The site on this PknH-like extracellular domain-containing protein from Streptomyces mixes exposed hydrophobic and aromatic side chains with amides and charges. A binder has to cover the greasy patches while satisfying the polar groups between them.

The target sequence is MRWRPISDPVTQPLDQDFGLNECVSVPGALVWQQQGFISARQTPAVQDTLSFPDEASARAAYRGVVDAMKGCAVKSRALQKQYGLLQDAEVRRTADISDTANGSAWMRSWNGVQGFSAPGDQTNHVYAVRHGRVLALLHFDEWAAKAAPSYDLRGDAAVLRTLGAQLAG

The starting binder, a nanobody, is QVQLVESGGGLVQPGRSLRLSCAASGYSVSSAFMAWYRQAPGKQRELVASILRHGATYYADSVKGRFTISRDNGKNTVYLQMNSLKPEDTAVYYCNVPNSPYWGQGTQVTVSS

The two are predicted to dock like this:
Amino acid sequence: MRWRPISDPVTQPLDQDFGLNECVSVPGALVWQQQGFISARQTPAVQDTLSFPDEASARAAYRGVVDAMKGCAVKSRALQKQYGLLQDAEVRRTADISDTANGSAWMRSWNGVQGFSAPGDQTNHVYAVRHGRVLALLHFDEWAAKAAPSYDLRGDAAVLRTLGAQLAG
Amino acid sequence: QVQLVESGGGLVQPGRSLRLSCAASGYSVSSAFMAWYRQAPGKQRELVASILRHGATYYADSVKGRFTISRDNGKNTVYLQMNSLKPEDTAVYYCNVPNSPYWGQGTQVTVSS
């Protein structure tokens, strides 16, 4: 990955559900590790790594993330409506893998901050990879620059494989 | 109902200081970190500073040594202390909670004689 770390990993016990975003809450993890990164476009990125009691629990958590993301566009648009914003949130699954690890990638998009804060198209990128009893969630935001290309989604499967290899050891 | 409210901007002379506040409400930020961005007229939005949940920080090169990001326990508020302000710091400053479609409305900082 082209990101560089901006923090050491920090590990702690987890005694409650892990909240990723407005759509996804992950129950059942015992240990949580977080590390921050800076992207090539100077956006902060976060990797959250969750350890579960066993592989079955991690598999269930991964399936729960995938299922929650299926309803995420509707949920995000409902929040936009609640706050009187343009209801333009979208979610697209951009990659998946199932060879040596389970993994999925999504892109979320909106331009609902128009008139309230920084205008322009914005995306949020989420990667979820499970290996054994560990689930890693990598996430960050990007926005379009007038003269710069969009974030390249064609690399999403490679990001999943890189995360999977890291979890495998 | 997540809300982010920035405040503390204004017009100041070069070399002076300002402290910006970002009050968050209706949201537990257990999985995210907070960031300050700025956007000057005709320029792209750029990251200024970020703070991880456990206090690790990052600063853009243009503000290192002059700006400090911090968090107040119990107020669910993040601050940006801006010292030794320069005309090139003039911008609208925004706070953001990653992984949400919401940003604050921004606070204007203008540095000029």
């Amino acid at each position: 990955m082209r990101w560089r770390p901006i923090s050491d990993p920090v590990t702690q016990p987890l005694d409650q559900d892990f909240g990723l975003n407005e759509c996804v809450s992950v129950p059942g993890a015992l240990v949580w590790q977080q590390q921050g990164f800076i992207s090539a476009r100077q956006t902060p990125a976060v990797q959250d790594t969750l350890s579960f009691p066993d592989e079955a629990s991690a598999r269930a958590a991964y399936r729960g993330v995938v299922d929650a993301m299926k309803g995420c566009a509707v949920k995000s648009r409902a929040l936009q409506k609640q706050y009187g914003l343009l209801q333009d949130a979208e979610v697209r699954r951009t990659a998946d893998i199932s060879d040596t690890a389970n993994g999925s990638a999504w892109m979320r998009s909106w331009n609902g901050v128009q008139g309230f804060s920084a205008p322009g198209d914005q995306t949020n990128h989420v990667y979820a990879v499970r290996h054994g009893r560990v689930l890693a969630l990598l996430h960050f935001d990007e926005w379009a620059a007038k003269a710069a290309p969009s974030y390249d989604l064609r690399g999403d499967a490679a990001v999943l494989r890189t995360l999977g290899a890291q979890l495998a050891g | 109902q997540v809300q982010l409210v920035e405040s503390g901007g204004g017009l100041v002379q070069p070399g002076r200081s300002l402290r910006l506040s970002c009050a968050a409400s209706g949201y537990s930020v257990s999985s995210a970190f907070m960031a300050w961005y700025r956007q000057a007229p005709g320029k792209q939005r750029e990251l200024v500073a970020s703070i991880l949940r456990h206090g690790a920080t990052y600063y853009a090169d243009s503000v290192k040594g002059r700006f400090t990001i911090s968090r107040d326990n119990g107020k669910n508020t993040v601050y940006l202390q801006m010292n030794s302000l320069k005309p090139e710091d003039t911008a609208v400053y925004y706070c953001n909670v990653p992984n949400s479609p919401y940003w604050g409305q921004g606070t204007q900082v203008t540095v000029s004689s």

All structures and outcomes here are computed predictions, untested by experiment. Numbering runs sequentially along each chain, not by an antibody scheme. Residues belong to the binder unless marked as the target's, and each design is compared with the parent sequence, the best so far.

Due to L52->S in CDR2, the predicted interaction is severely undermined. L52 lies against target G36, and the serine variant cannot be placed reliably. Glycine leaves room for a neighbour's side chain, which serine is probably too small and polar to fill.

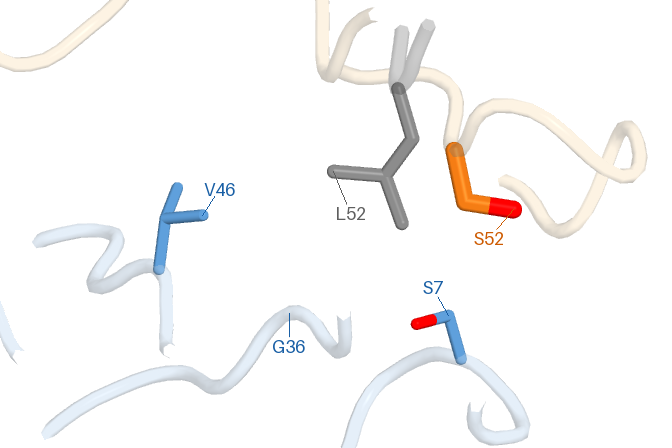
L52->S near target S7, G36 and V46, with the old side chain gray, the new one orange and target residues blue. Only one of the repeated predictions is pictured each time, with dashes for its possible hydrogen bonds; the discussion ignores those that don't recur across predictions.

What P101->R in CDR3 produces is weaker predicted binding. Proline rests against target E22 and W110. Arginine keeps only W110, and the binder shifts, with framework W103 trading target V113 for S117. A long, charged side chain seems a poor fit here.

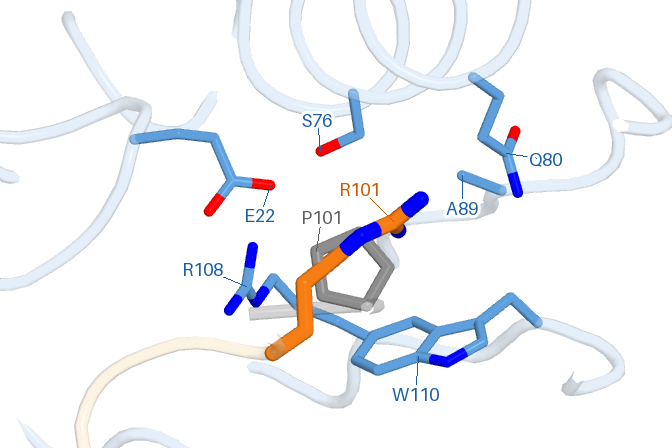
P101->R near target E22, R108 and W110.

The variant with L52->I and Y58->F, both in CDR2, is predicted to underperform the parent sequence. Y58 covers target I6 and I38 and hydrogen-bonds to target Q42. Phenylalanine lacks the hydroxyl, and isoleucine branches closer to the backbone than leucine, but without a dependable model neither can be blamed.

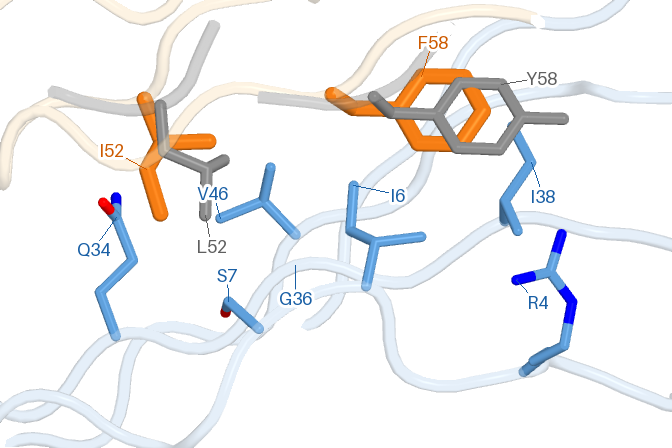
Y58->F and L52->I near target I6, G36 and I38.

Summed up briefly, the prediction for Y58->K is much worse. The binding geometry becomes uncertain. Lysine removes the ring from the target's two isoleucines and may bring a positive charge near target R4, either of which could be costly.

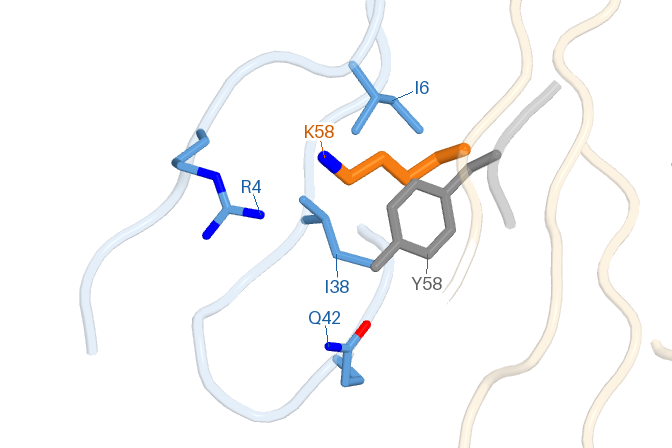
Y58->K near target R4, I6, I38 and Q42.

After S50->K, R53->I and T57->E in CDR2 and Y102->V in CDR3, the binder is expected to hold on far more loosely than the parent sequence. In the parent, S50 and T57 graze target I6, R53 meets target W32, and Y102 lies against target L79 and Y83. New charges beside a hydrophobic patch and a lost ring are both plausible causes, but no trustworthy arrangement emerges to separate them.

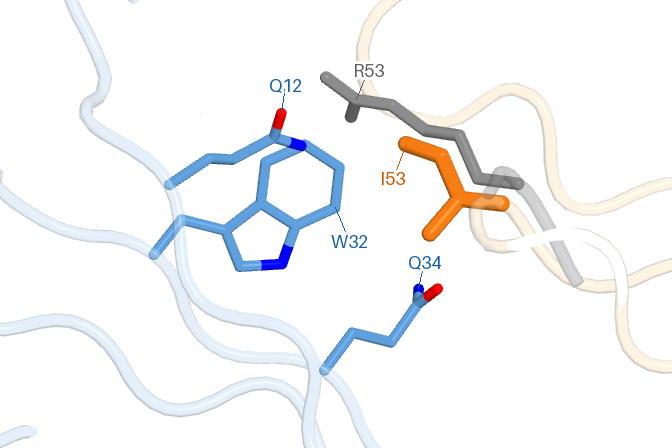
R53->I near target Q12, W32 and Q34.

With F33->Y in CDR1, Y58->S, and N96->D and S100->F in CDR3, the modelled interaction is about as strong as before. Y33 keeps target P44 and V46 but loses A45. S58 only brushes target I38, and D96 sits near the like charge of target D141. F100, however, spreads over target L20, N21 and E22, so gains may offset losses.

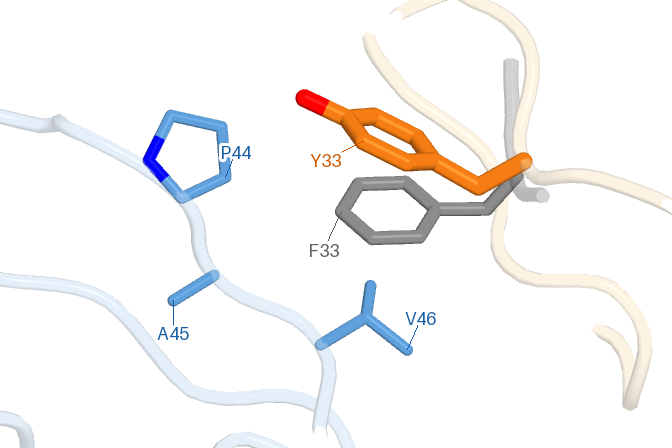
F33->Y near target P44, A45 and V46.

Together, F33->I, S50->T, R53->A and Y58->V produce tighter predicted binding. I33 keeps target V46, T50 skims target P44, and V58 keeps target I6 while giving up I38 and Q42. A53 still touches target W32 and gains a backbone hydrogen bond to target Q34, and H54 now reaches W32 too. Smaller side chains may let CDR2 settle closer, though no single change can be credited. This becomes the parent sequence.

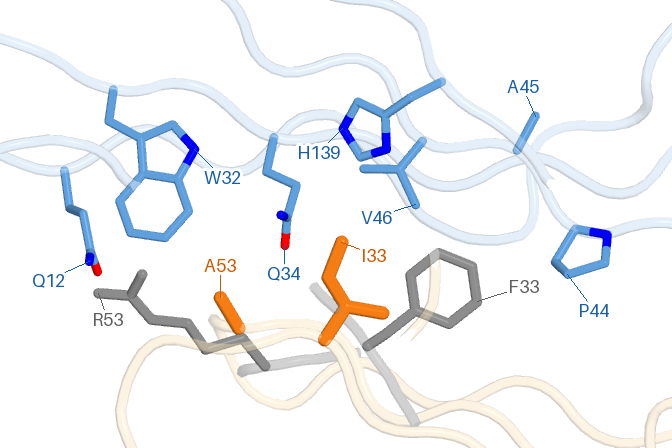
R53->A and F33->I near target W32, Q34, P44 and V46.

In the model, the variant with L52->Q and N99->G falls far short of the parent sequence. L52 makes only light contact here, and Q52 adds hydrogen bonds to target I6 and S7. In CDR3, N99 hydrogen-bonds to target L20, R108, N124, H139 and D141, whereas glycine keeps only backbone bonds to N124 and H139. The binder shifts and its N-terminus leaves target Y83. The new bonds apparently cannot make up for these losses.

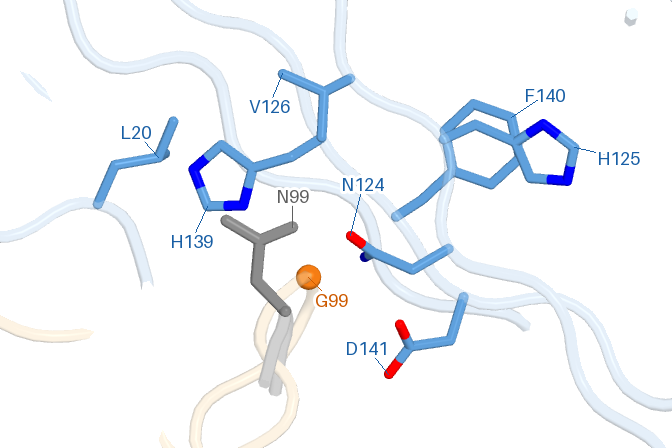
N99->G near target L20, N124, H139 and D141.

In a word, the prediction for I33->F with V58->F is neutral. The rings regain target P44 and I38 respectively, while H54 loses target Q12 and W32. Both positions seem to accept aromatic or branched hydrophobic side chains.

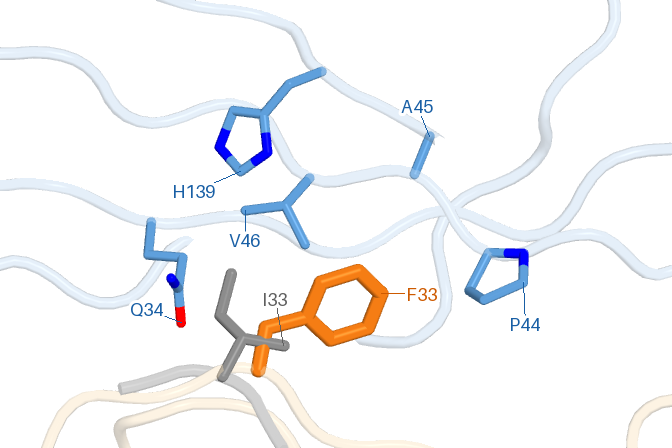
I33->F near target Q34, P44 and V46.

After P98->S in CDR3, the modelled binder holds on more loosely than the parent sequence. Both residues scarcely reach target D141, and the only loss is between Q1 and target Y83. The contacts explain little; proline may help by stiffening the loop.

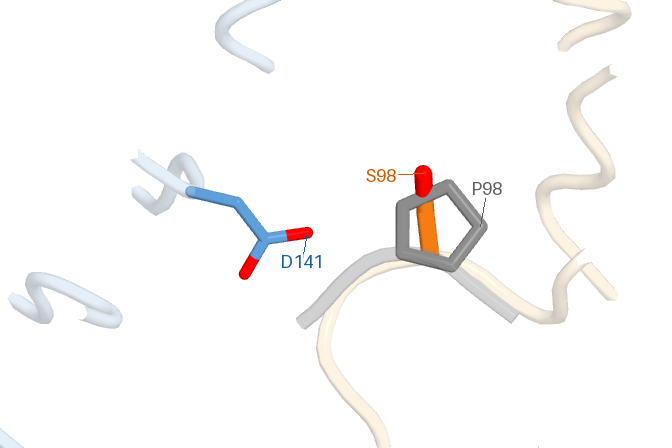
P98->S near target D141.

Due to S31->R in CDR1 and P101->L, the predicted interaction is reinforced. R31 lies against target W32, which serine only grazed, and arginine's flat end suits an aromatic face. L101 keeps target E22 and W110 and exchanges V113 for S76, although Y102 loses target L79. Either change could be responsible, and both enter the parent sequence.

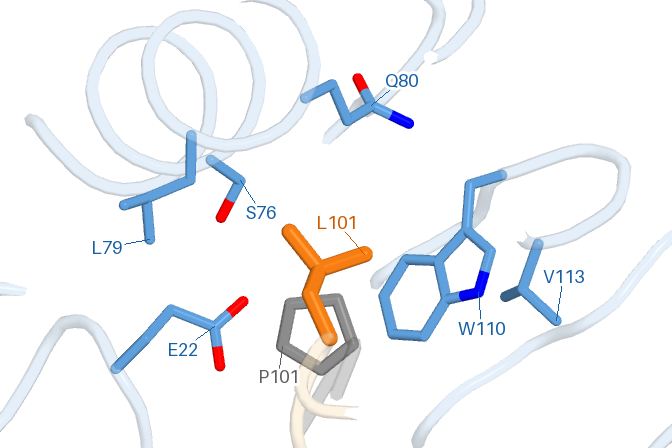
P101->L near target E22, S76, L79 and W110.

What S100->N with L101->Y yields is weaker predicted binding. N100 improves on serine's faint contacts, touching target N21 and hydrogen-bonding to the backbone of target E22. Y101 keeps target W110 but leaves E22 and S76 for Q80 and L85, while framework R45 loses target W143. The ring may be too large for leucine's place.

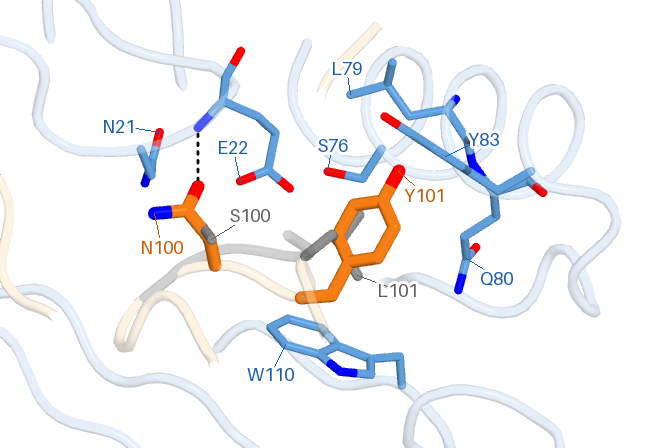
L101->Y and S100->N near target N21, E22, S76 and W110.

The S100->T variant is predicted to outperform the parent sequence. Serine only skims target E22, R108 and W110, whereas threonine sits against target N21, and neighbouring N99 gains a hydrogen bond to the backbone of target D141. The added methyl probably fills a small gap and steadies the loop. This change is carried forward.

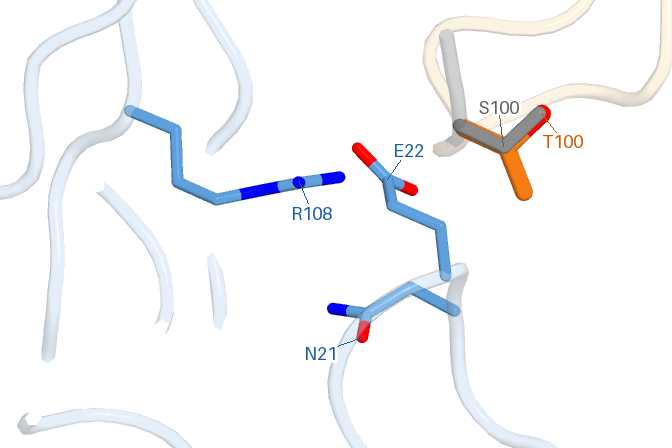
S100->T near target N21, E22 and R108.

The computed verdict on A53->F with L101->F is much worse. F53 adds contact with target V10 and Q12 but loses the backbone hydrogen bond to target Q34. F101 reaches target V113 but loses S76 and the backbone hydrogen bond to E22. The extra bulk plausibly pushes the loops out of hydrogen-bonding position.

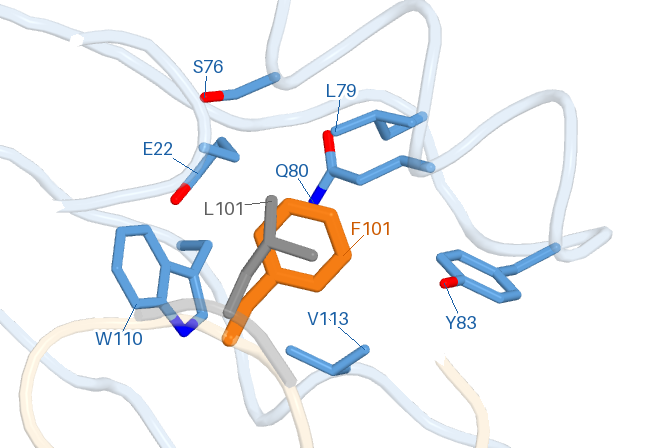
L101->F near target E22, S76, L79, W110 and V113.

After I33->F, N99->G, T100->K and L101->R, the binder's predicted grip is far looser than that of the parent sequence. F33 trades target Q34 for P44, and K100 leaves target N21 for the backbone of G19. G99 loses target R108, H139 and F140. R101 forms a salt bridge with target E22, but approaches the like charge of R108 and abandons S76 and L79. The damage probably lies in CDR3, since F33 was tolerated earlier.

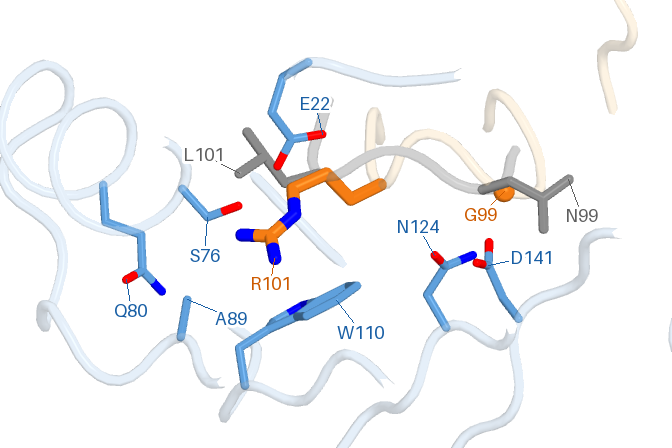
N99->G and L101->R near target E22, W110, N124 and D141.

Due to N99->D and Y102->Q, the modelled interaction is badly undermined. Q102 moves from target E22 to Y83. D99 keeps bonds to target N124 and H139 but loses those to the backbone of F140 and D141, and brings a negative charge beside D141. Aspartate lacks asparagine's donor group, a likely cause, though the change is not tested alone.

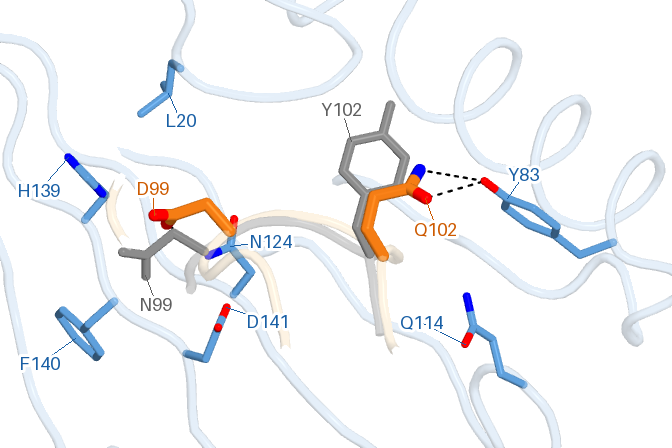
N99->D and Y102->Q near target Y83, N124, H139 and D141.

The best design overall carries S31->R, F33->I, S50->T, R53->A, Y58->V, S100->T and P101->L. It is predicted to bind far better than the start, with a confidently modelled interface.

Its sequence is QVQLVESGGGLVQPGRSLRLSCAASGYSVSRAIMAWYRQAPGKQRELVATILAHGATVYADSVKGRFTISRDNGKNTVYLQMNSLKPEDTAVYYCNVPNTLYWGQGTQVTVSS

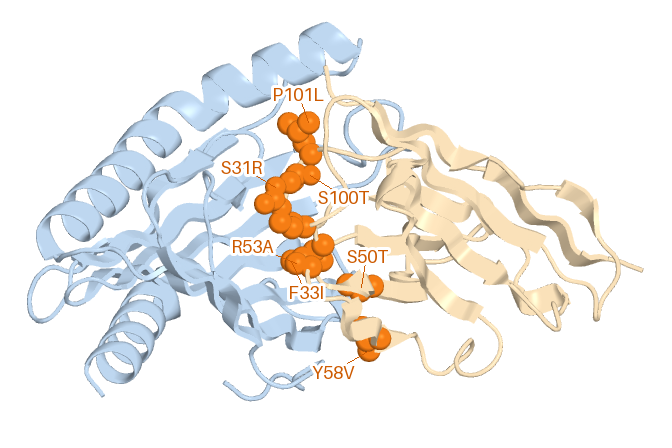
The final complex, with the target pale blue, the binder pale orange and side chains that differ from the start as orange spheres.

The predictions favor a CDR3 centred on N99, whose neutral amide and backbone bond to target R108, N124, H139, F140 and D141. Around it they favor proline at 98, threonine at 100 against target N21, and leucine at 101 among target E22, S76, L79 and W110. Elsewhere they favor leucine at 52 over target G36, alanine at 53 and arginine at 31 beside target W32, and hydrophobic side chains at 33 and 58 for target V46, I6 and I38. Framework Y37, R45 and W103 cover target W143 in the final model.

The predictions disfavor serine at 52 or 98, lysine at 58 and arginine at 101. With less certainty, because the changes come in groups, they also disfavor glycine or aspartate at 99 and aromatic rings at 53 or 101. On this target, close fit with intact backbone hydrogen bonds appears to matter more than added bulk or charge.